# Designing an antibody Fv against a TerB family protein

The target is a TerB family tellurite resistance protein, or possibly one domain of it.

Target sequence: MKTQEDIIIDFYQNLGKLFYAIAATDKKVHPAEVTKLQELVEKYWLDVSVIEDVHYKDGANKIVLFFQTLNNEGKLSAKTCFKDFVTYKNENKHLFTDNLKRLIIKTATEMAHAFSGLNKSELIVLAKLDIELKNI

Starting Fv, numbered sequentially along each chain: VH: DVQLQQSGAELVRPGASVKLSCKASGYGVTEYAIHWVKQTPVHGLEWIGAINMEFGLTAYSQKFKGKATKTADKSSSTAYMELRSLTSEDSAVYYCTIRIRGKIIKDYWGQGTLVTVSS VL: DIVMTQSPKSMSMSVGERVTLSCKASENVGNYLSWYQQKPEQSPKLLIYGASKRYTGVPDRFTGSGSATDFTLTLSSVQAEDLADYYCGQDFSQPKTFGAGTKLELK

All structures and binding outcomes here are computed predictions, not laboratory measurements.

## Heavy L57K, light S93I

Problem: How does a mutant with heavy L57K and light S93I compare with the starting design?

Solution: It ranks far lower, and the start remains the incumbent. Heavy L57 in CDR-H2 lies against target V48, N99, L100 and L103, a mostly nonpolar patch probably ill suited to a charge. In a different pose, the lysine meets target L46 instead, while light 93 moves from target K57 to N61 and L65.

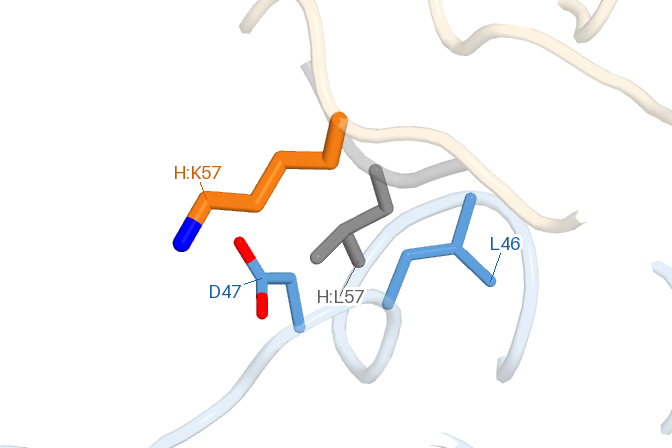
Heavy L57K near target L46 and D47, with the old binder laid onto the new pose, the old side chain gray, the new one orange and target residues blue. Each close-up shows one of several predicted models, with close polar atoms joined by dashes; a bond that most other predictions lack is treated as absent in the text.

## Light F92Q/S93H

Problem: What does light F92Q/S93H do in CDR-L3?

Solution: Computed binding is essentially unchanged, so the incumbent stays. Light Q92 trades packing on target D58 for hydrogen bonds to G59 (through the backbones) and N61, while light H93 still meets target K57. Light Y32 loses its own bond to target N61, so gains and losses may cancel.

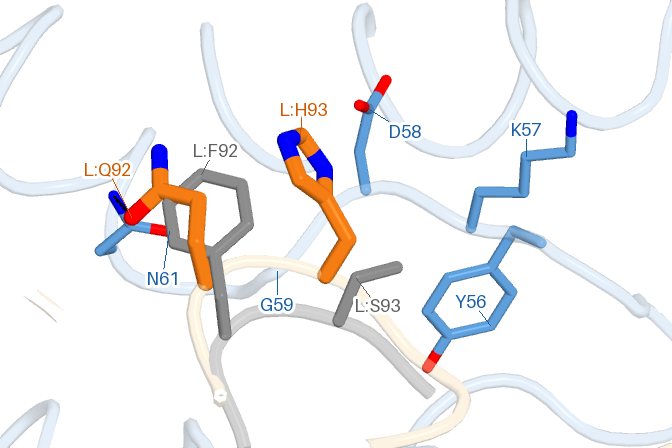
Light F92Q/S93H beside target Y56, K57, D58, G59 and N61.

## Heavy K103P, light Q94N

Problem: How does the model rank heavy K103P with light Q94N?

Solution: The mutant ranks higher and becomes the incumbent. Heavy 103 in CDR-H3 has no lasting target contact as either residue. Shortening light 94 removes a hydrogen bond to the target D47 backbone, leaving it grazing target L46 through S49. These contacts do not explain the gain.

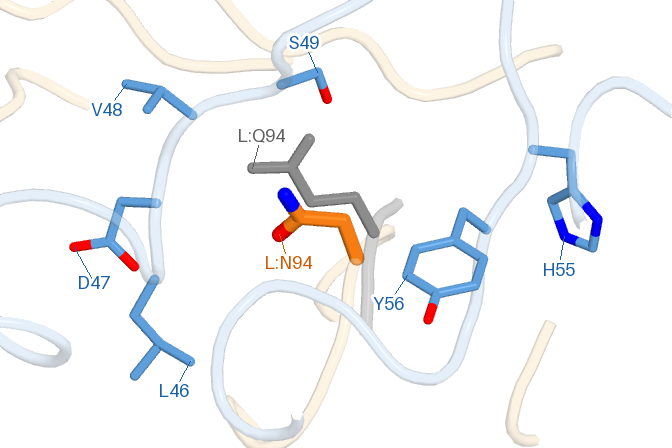
Light Q94N beside target L46, D47, V48, S49, H55 and Y56.

## Heavy A33L/A59D, light Y32M/F92Y

Problem: What follows from heavy A33L/A59D plus light Y32M/F92Y?

Solution: Computed binding goes down sharply, and the mutant is dropped. The model cannot place it reliably. In the incumbent, heavy A33 skims target D47, heavy A59 rests on target V48, and light Y32 hydrogen-bonds to target E42. Crowding, an added acid near target D47 or the lost tyrosine hydroxyl could each contribute.

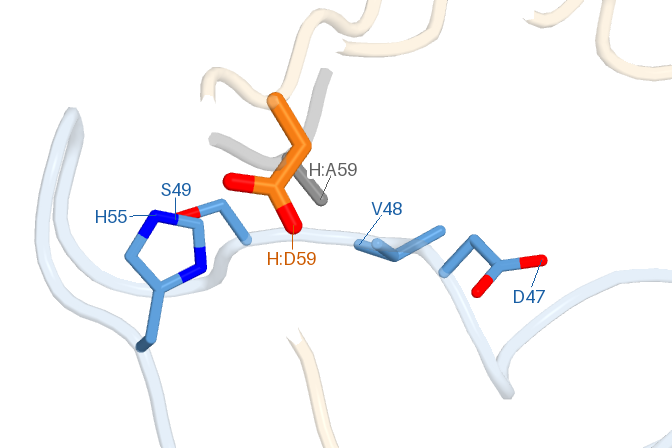
Heavy A59D with target D47, V48, S49 and H55.

## Heavy Y32N/G56D

Problem: Does heavy Y32N/G56D, spanning CDR-H1 and CDR-H2, change the prediction?

Solution: The calculation favors it, making it the new incumbent. Heavy N32 only brushes target K43, where tyrosine packed, and heavy 56 stays marginal to target N99. Heavy A33 and A59 now pack against target D47, and heavy L57 against target L100, although heavy R101 loses its salt bridge to target D47. Closer seating may explain the gain.

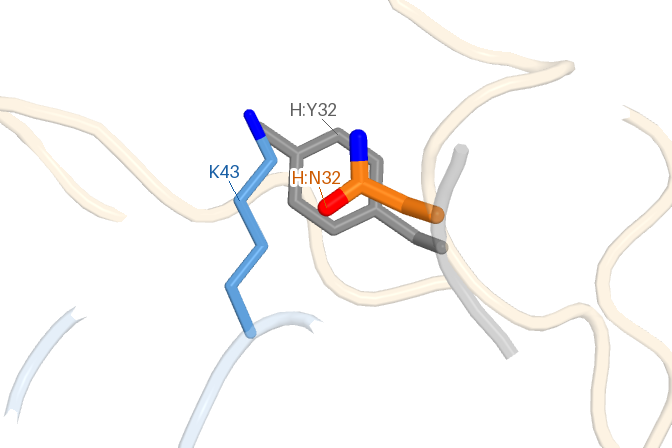
Heavy Y32N next to target K43.

## Heavy M53D, light F92P/S93V/N94W

Problem: How does heavy M53D fare alongside light F92P/S93V/N94W?

Solution: It is much less likely to bind, by the model, and is discarded. No dependable pose emerges. Heavy M53 has no steady contact to lose, but light F92 packs on target D58 and light S93 bonds to the target Y56 backbone. Proline and bulky tryptophan may distort this stretch of CDR-L3.

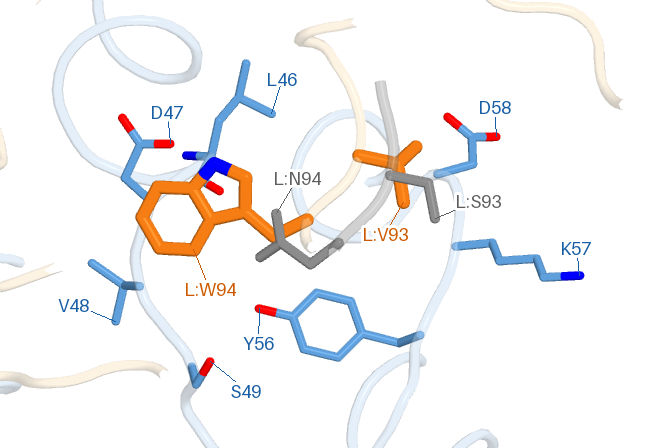
Light S93V/N94W laid onto the earlier design's pose, with target L46 through S49 and Y56 through D58.

## Heavy T30L/T58S/R101Y, light F92L

Problem: Where does heavy T30L/T58S/R101Y with light F92L rank?

Solution: It outperforms the incumbent in silico and replaces it. Heavy Y101 covers target E42 as well as K43, and light L92 reaches target N61 as well as D58. Heavy S58 keeps the backbone bond to target S49, while heavy L30 makes no steady contact. Broader packing plausibly helps, though no substitution earns the credit alone.

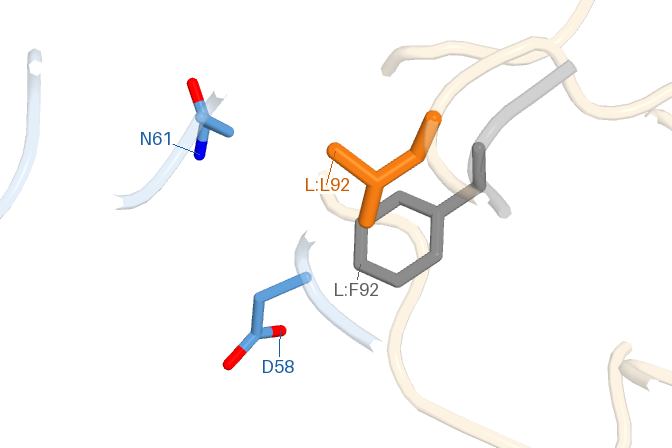
Light F92L with target D58 and N61.

## Heavy A59T, light E27L

Problem: What is the effect of heavy A59T with light E27L?

Solution: Computed binding goes down, and the incumbent holds. Heavy T59 swaps packing on target D47 and V48 for hydrogen bonds to S49 and D53, and heavy S58 loses its backbone pairing with target S49. Light L27 in CDR-L1 touches target K57 but cannot form glutamate's salt bridge. The new bonds apparently fail to compensate.

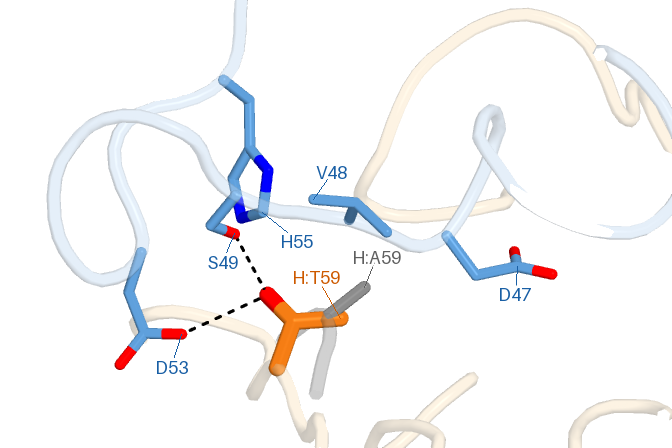
Heavy A59T among target D47, V48, S49, D53 and H55.

## Light S93G/K96T

Problem: How does the calculation treat light S93G/K96T?

Solution: The mutant is disfavored and set aside. Light K96 forms a salt bridge with target D47 and a hydrogen bond to the target L46 backbone, whereas short, neutral threonine bonds to target K57 instead. Light 93 is peripheral before and after, so losing the lysine is the likelier cause.

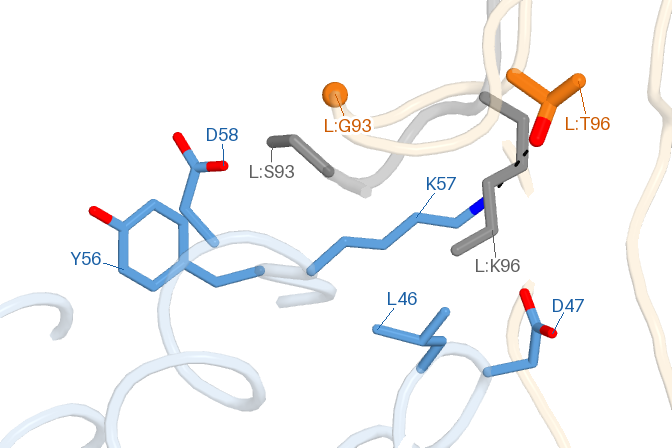
Light S93G/K96T with target L46, D47, Y56, K57 and D58.

## Heavy F55Y/L57F

Problem: What happens with heavy F55Y/L57F in CDR-H2?

Solution: The mutant ranks far below the incumbent, which stays. Both positions keep their packing partners, and heavy Y55 adds a backbone hydrogen bond to target N99. However, heavy H35 loses its bond to target D47, and heavy A33 its packing there. The larger side chains may prop the interface open.

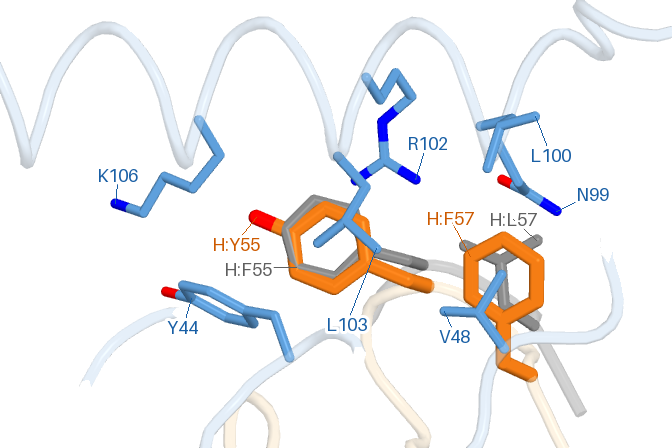
Heavy F55Y/L57F against target Y44, V48, N99, L100, R102, L103 and K106.

## Heavy A59V, light Y32Q/L92I/N94D

Problem: How does heavy A59V perform with light Y32Q/L92I/N94D?

Solution: It underperforms badly in silico and is not kept. Light Q32 and I92 barely reach the target, giving up packing around its N61. Light D94 puts a negative charge beside target D47, and heavy V59 shifts from target V48 to H55. Repulsion and poorer packing are both plausible causes.

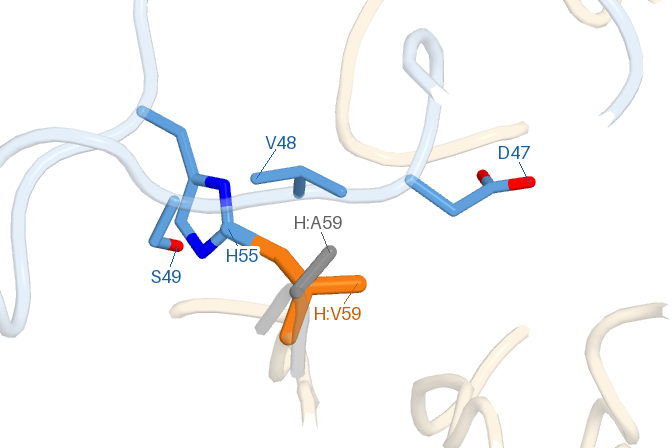
Heavy A59V near target D47, V48, S49 and H55.

## Light E27Q/N94D

Problem: What does light E27Q/N94D do to the ranking?

Solution: The mutant ranks much lower, leaving the incumbent in place. Neutral light Q27 forfeits the salt bridge to target K57. Light D94 gains a bond with target H55, but loses asparagine's bond to the target L46 backbone and again sits near target D47. Both substitutions appear to worsen the charge match.

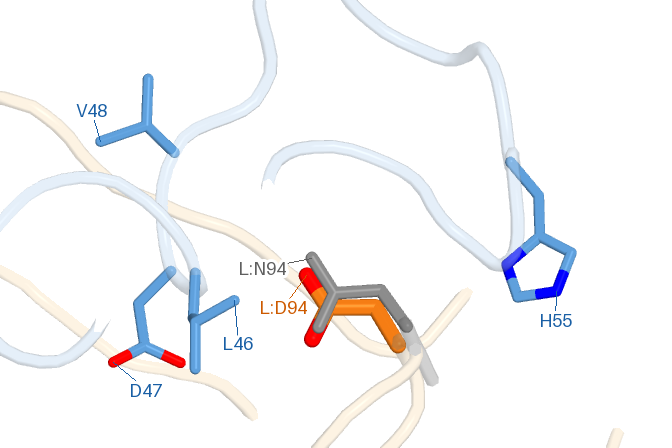
Light N94D with target L46, D47, V48 and H55.

## Heavy E31Q, light L92Y

Problem: How does heavy E31Q combined with light L92Y compare?

Solution: The calculation strongly disfavors it, and the incumbent stands. Heavy Q31 in CDR-H1 loses glutamate's salt bridge and packing with target K43. Light Y92 retains contact with target D58 and N61, adding a backbone bond. The missing charge pair is a reasonable suspect, though the tyrosine is not cleared.

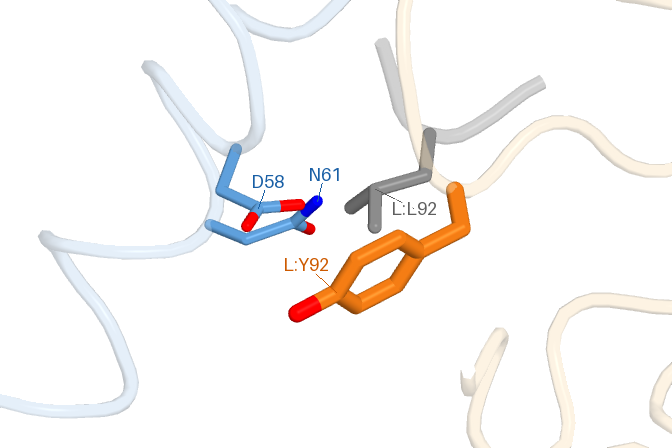
Light L92Y beside target D58 and N61.

## Heavy N32R, light S93I

Problem: What does the model make of heavy N32R with light S93I?

Solution: Computed binding falls steeply, so neither is retained. Heavy R32 presses against the likewise positive target K43, while light I93 only skims target H55 and Y56. The pose shifts, breaking the salt bridge from heavy E31 to target K43 and the backbone bond from heavy S58 to target S49. Arginine's charge or bulk may drive this.

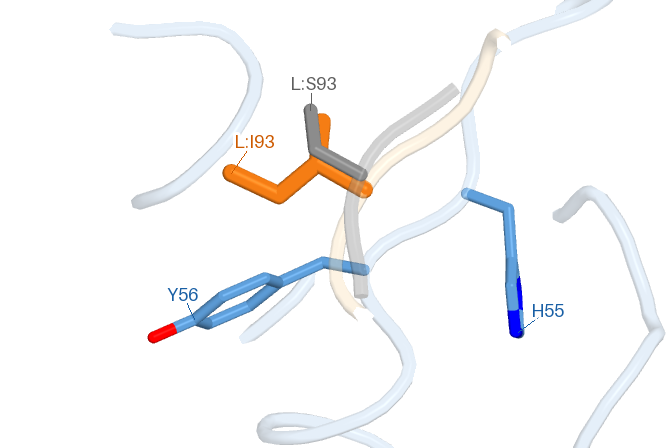
Light S93I near target H55 and Y56, with the old binder laid onto the new pose.

## Heavy A33V/F55D/S58R, light L92I

Problem: Where does heavy A33V/F55D/S58R plus light L92I stand?

Solution: By the model, it is far less likely to bind, and it is rejected. Heavy F55 lies against target Y44, R102, L103 and K106, a surface that small, charged aspartate hardly touches. The pose differs, with heavy R58 no longer paired to target S49 and heavy 33 moving from target D47 to K43. Losing the ring probably contributes.

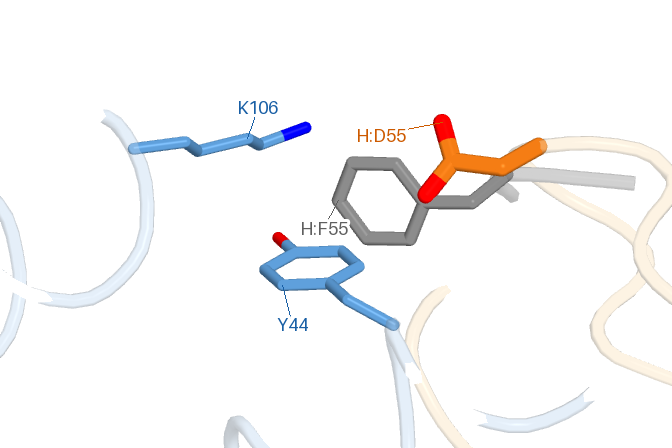
Heavy F55D near target Y44 and K106, with the old binder laid onto the new pose.

## Heavy I34M/D107S, light D91M/S93G

Problem: What results from heavy I34M/D107S with light D91M/S93G?

Solution: The ranking is about level, and the incumbent is kept. Neither heavy position steadily contacts the target, light 91 still grazes target L46, and light G93 gives up only faint contacts. Glycine's apparent tolerance here supports the inference that light K96T caused the earlier decline.

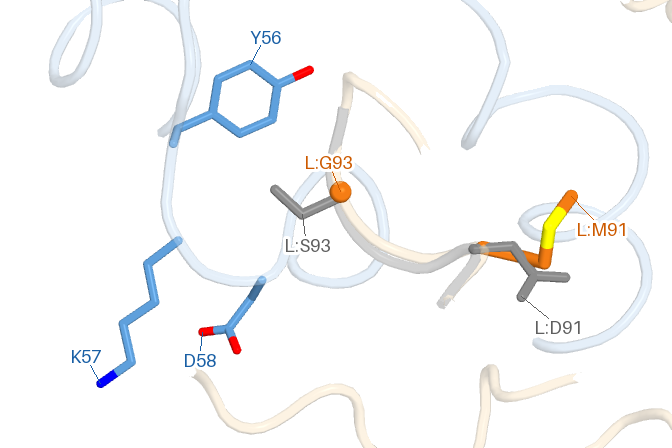
Light D91M/S93G with target Y56, K57 and D58.

## What the target wants from a binder

The best design carries heavy T30L/Y32N/G56D/T58S/R101Y/K103P and light F92L/Q94N. It ranks far above the start, with a confidently predicted interface.

Final sequences: VH: DVQLQQSGAELVRPGASVKLSCKASGYGVLENAIHWVKQTPVHGLEWIGAINMEFDLSAYSQKFKGKATKTADKSSSTAYMELRSLTSEDSAVYYCTIRIYGPIIKDYWGQGTLVTVSS VL: DIVMTQSPKSMSMSVGERVTLSCKASENVGNYLSWYQQKPEQSPKLLIYGASKRYTGVPDRFTGSGSATDFTLTLSSVQAEDLADYYCGQDLSNPKTFGAGTKLELK

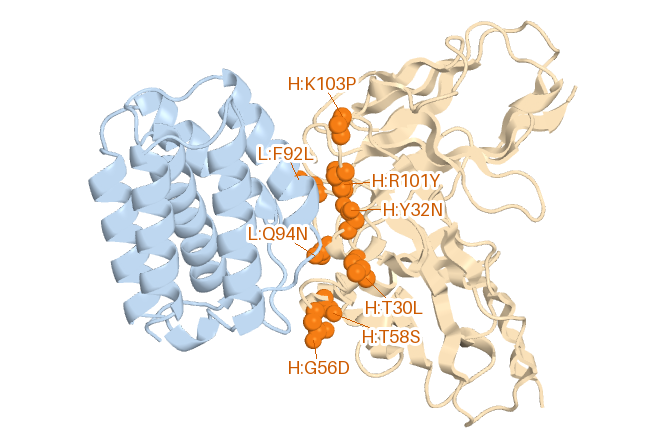
The whole final complex, with the target pale blue, the binder pale orange and side chains that differ from the start as orange spheres.

Since every mutant combines substitutions, the preferences at individual positions are inferences.

The predictions favor nonpolar side chains of the right size in CDR-H2: heavy F55 against target Y44, R102, L103 and K106, and heavy L57 against target V48, N99, L100 and L103. Next to them, heavy S58 pairs backbones with target S49.

Around target D47, they favor small alanines at heavy 33 and 59, a hydrogen bond from heavy H35, positive light K96 and neutral light N94. Target K43 and K57 are matched by acidic heavy E31 and light E27. Heavy Y101 covers target E42 and K43, while light Y32 and L92 pack around target N61.

The calculation disfavors mutants that charge or enlarge heavy 55 and 57, replace those alanines, remove those salt bridges, or place an acid near target D47 or arginine at heavy 32. Extra hydrogen bonds alone do not ensure better predicted binding when the existing packing and charge pairs are disturbed.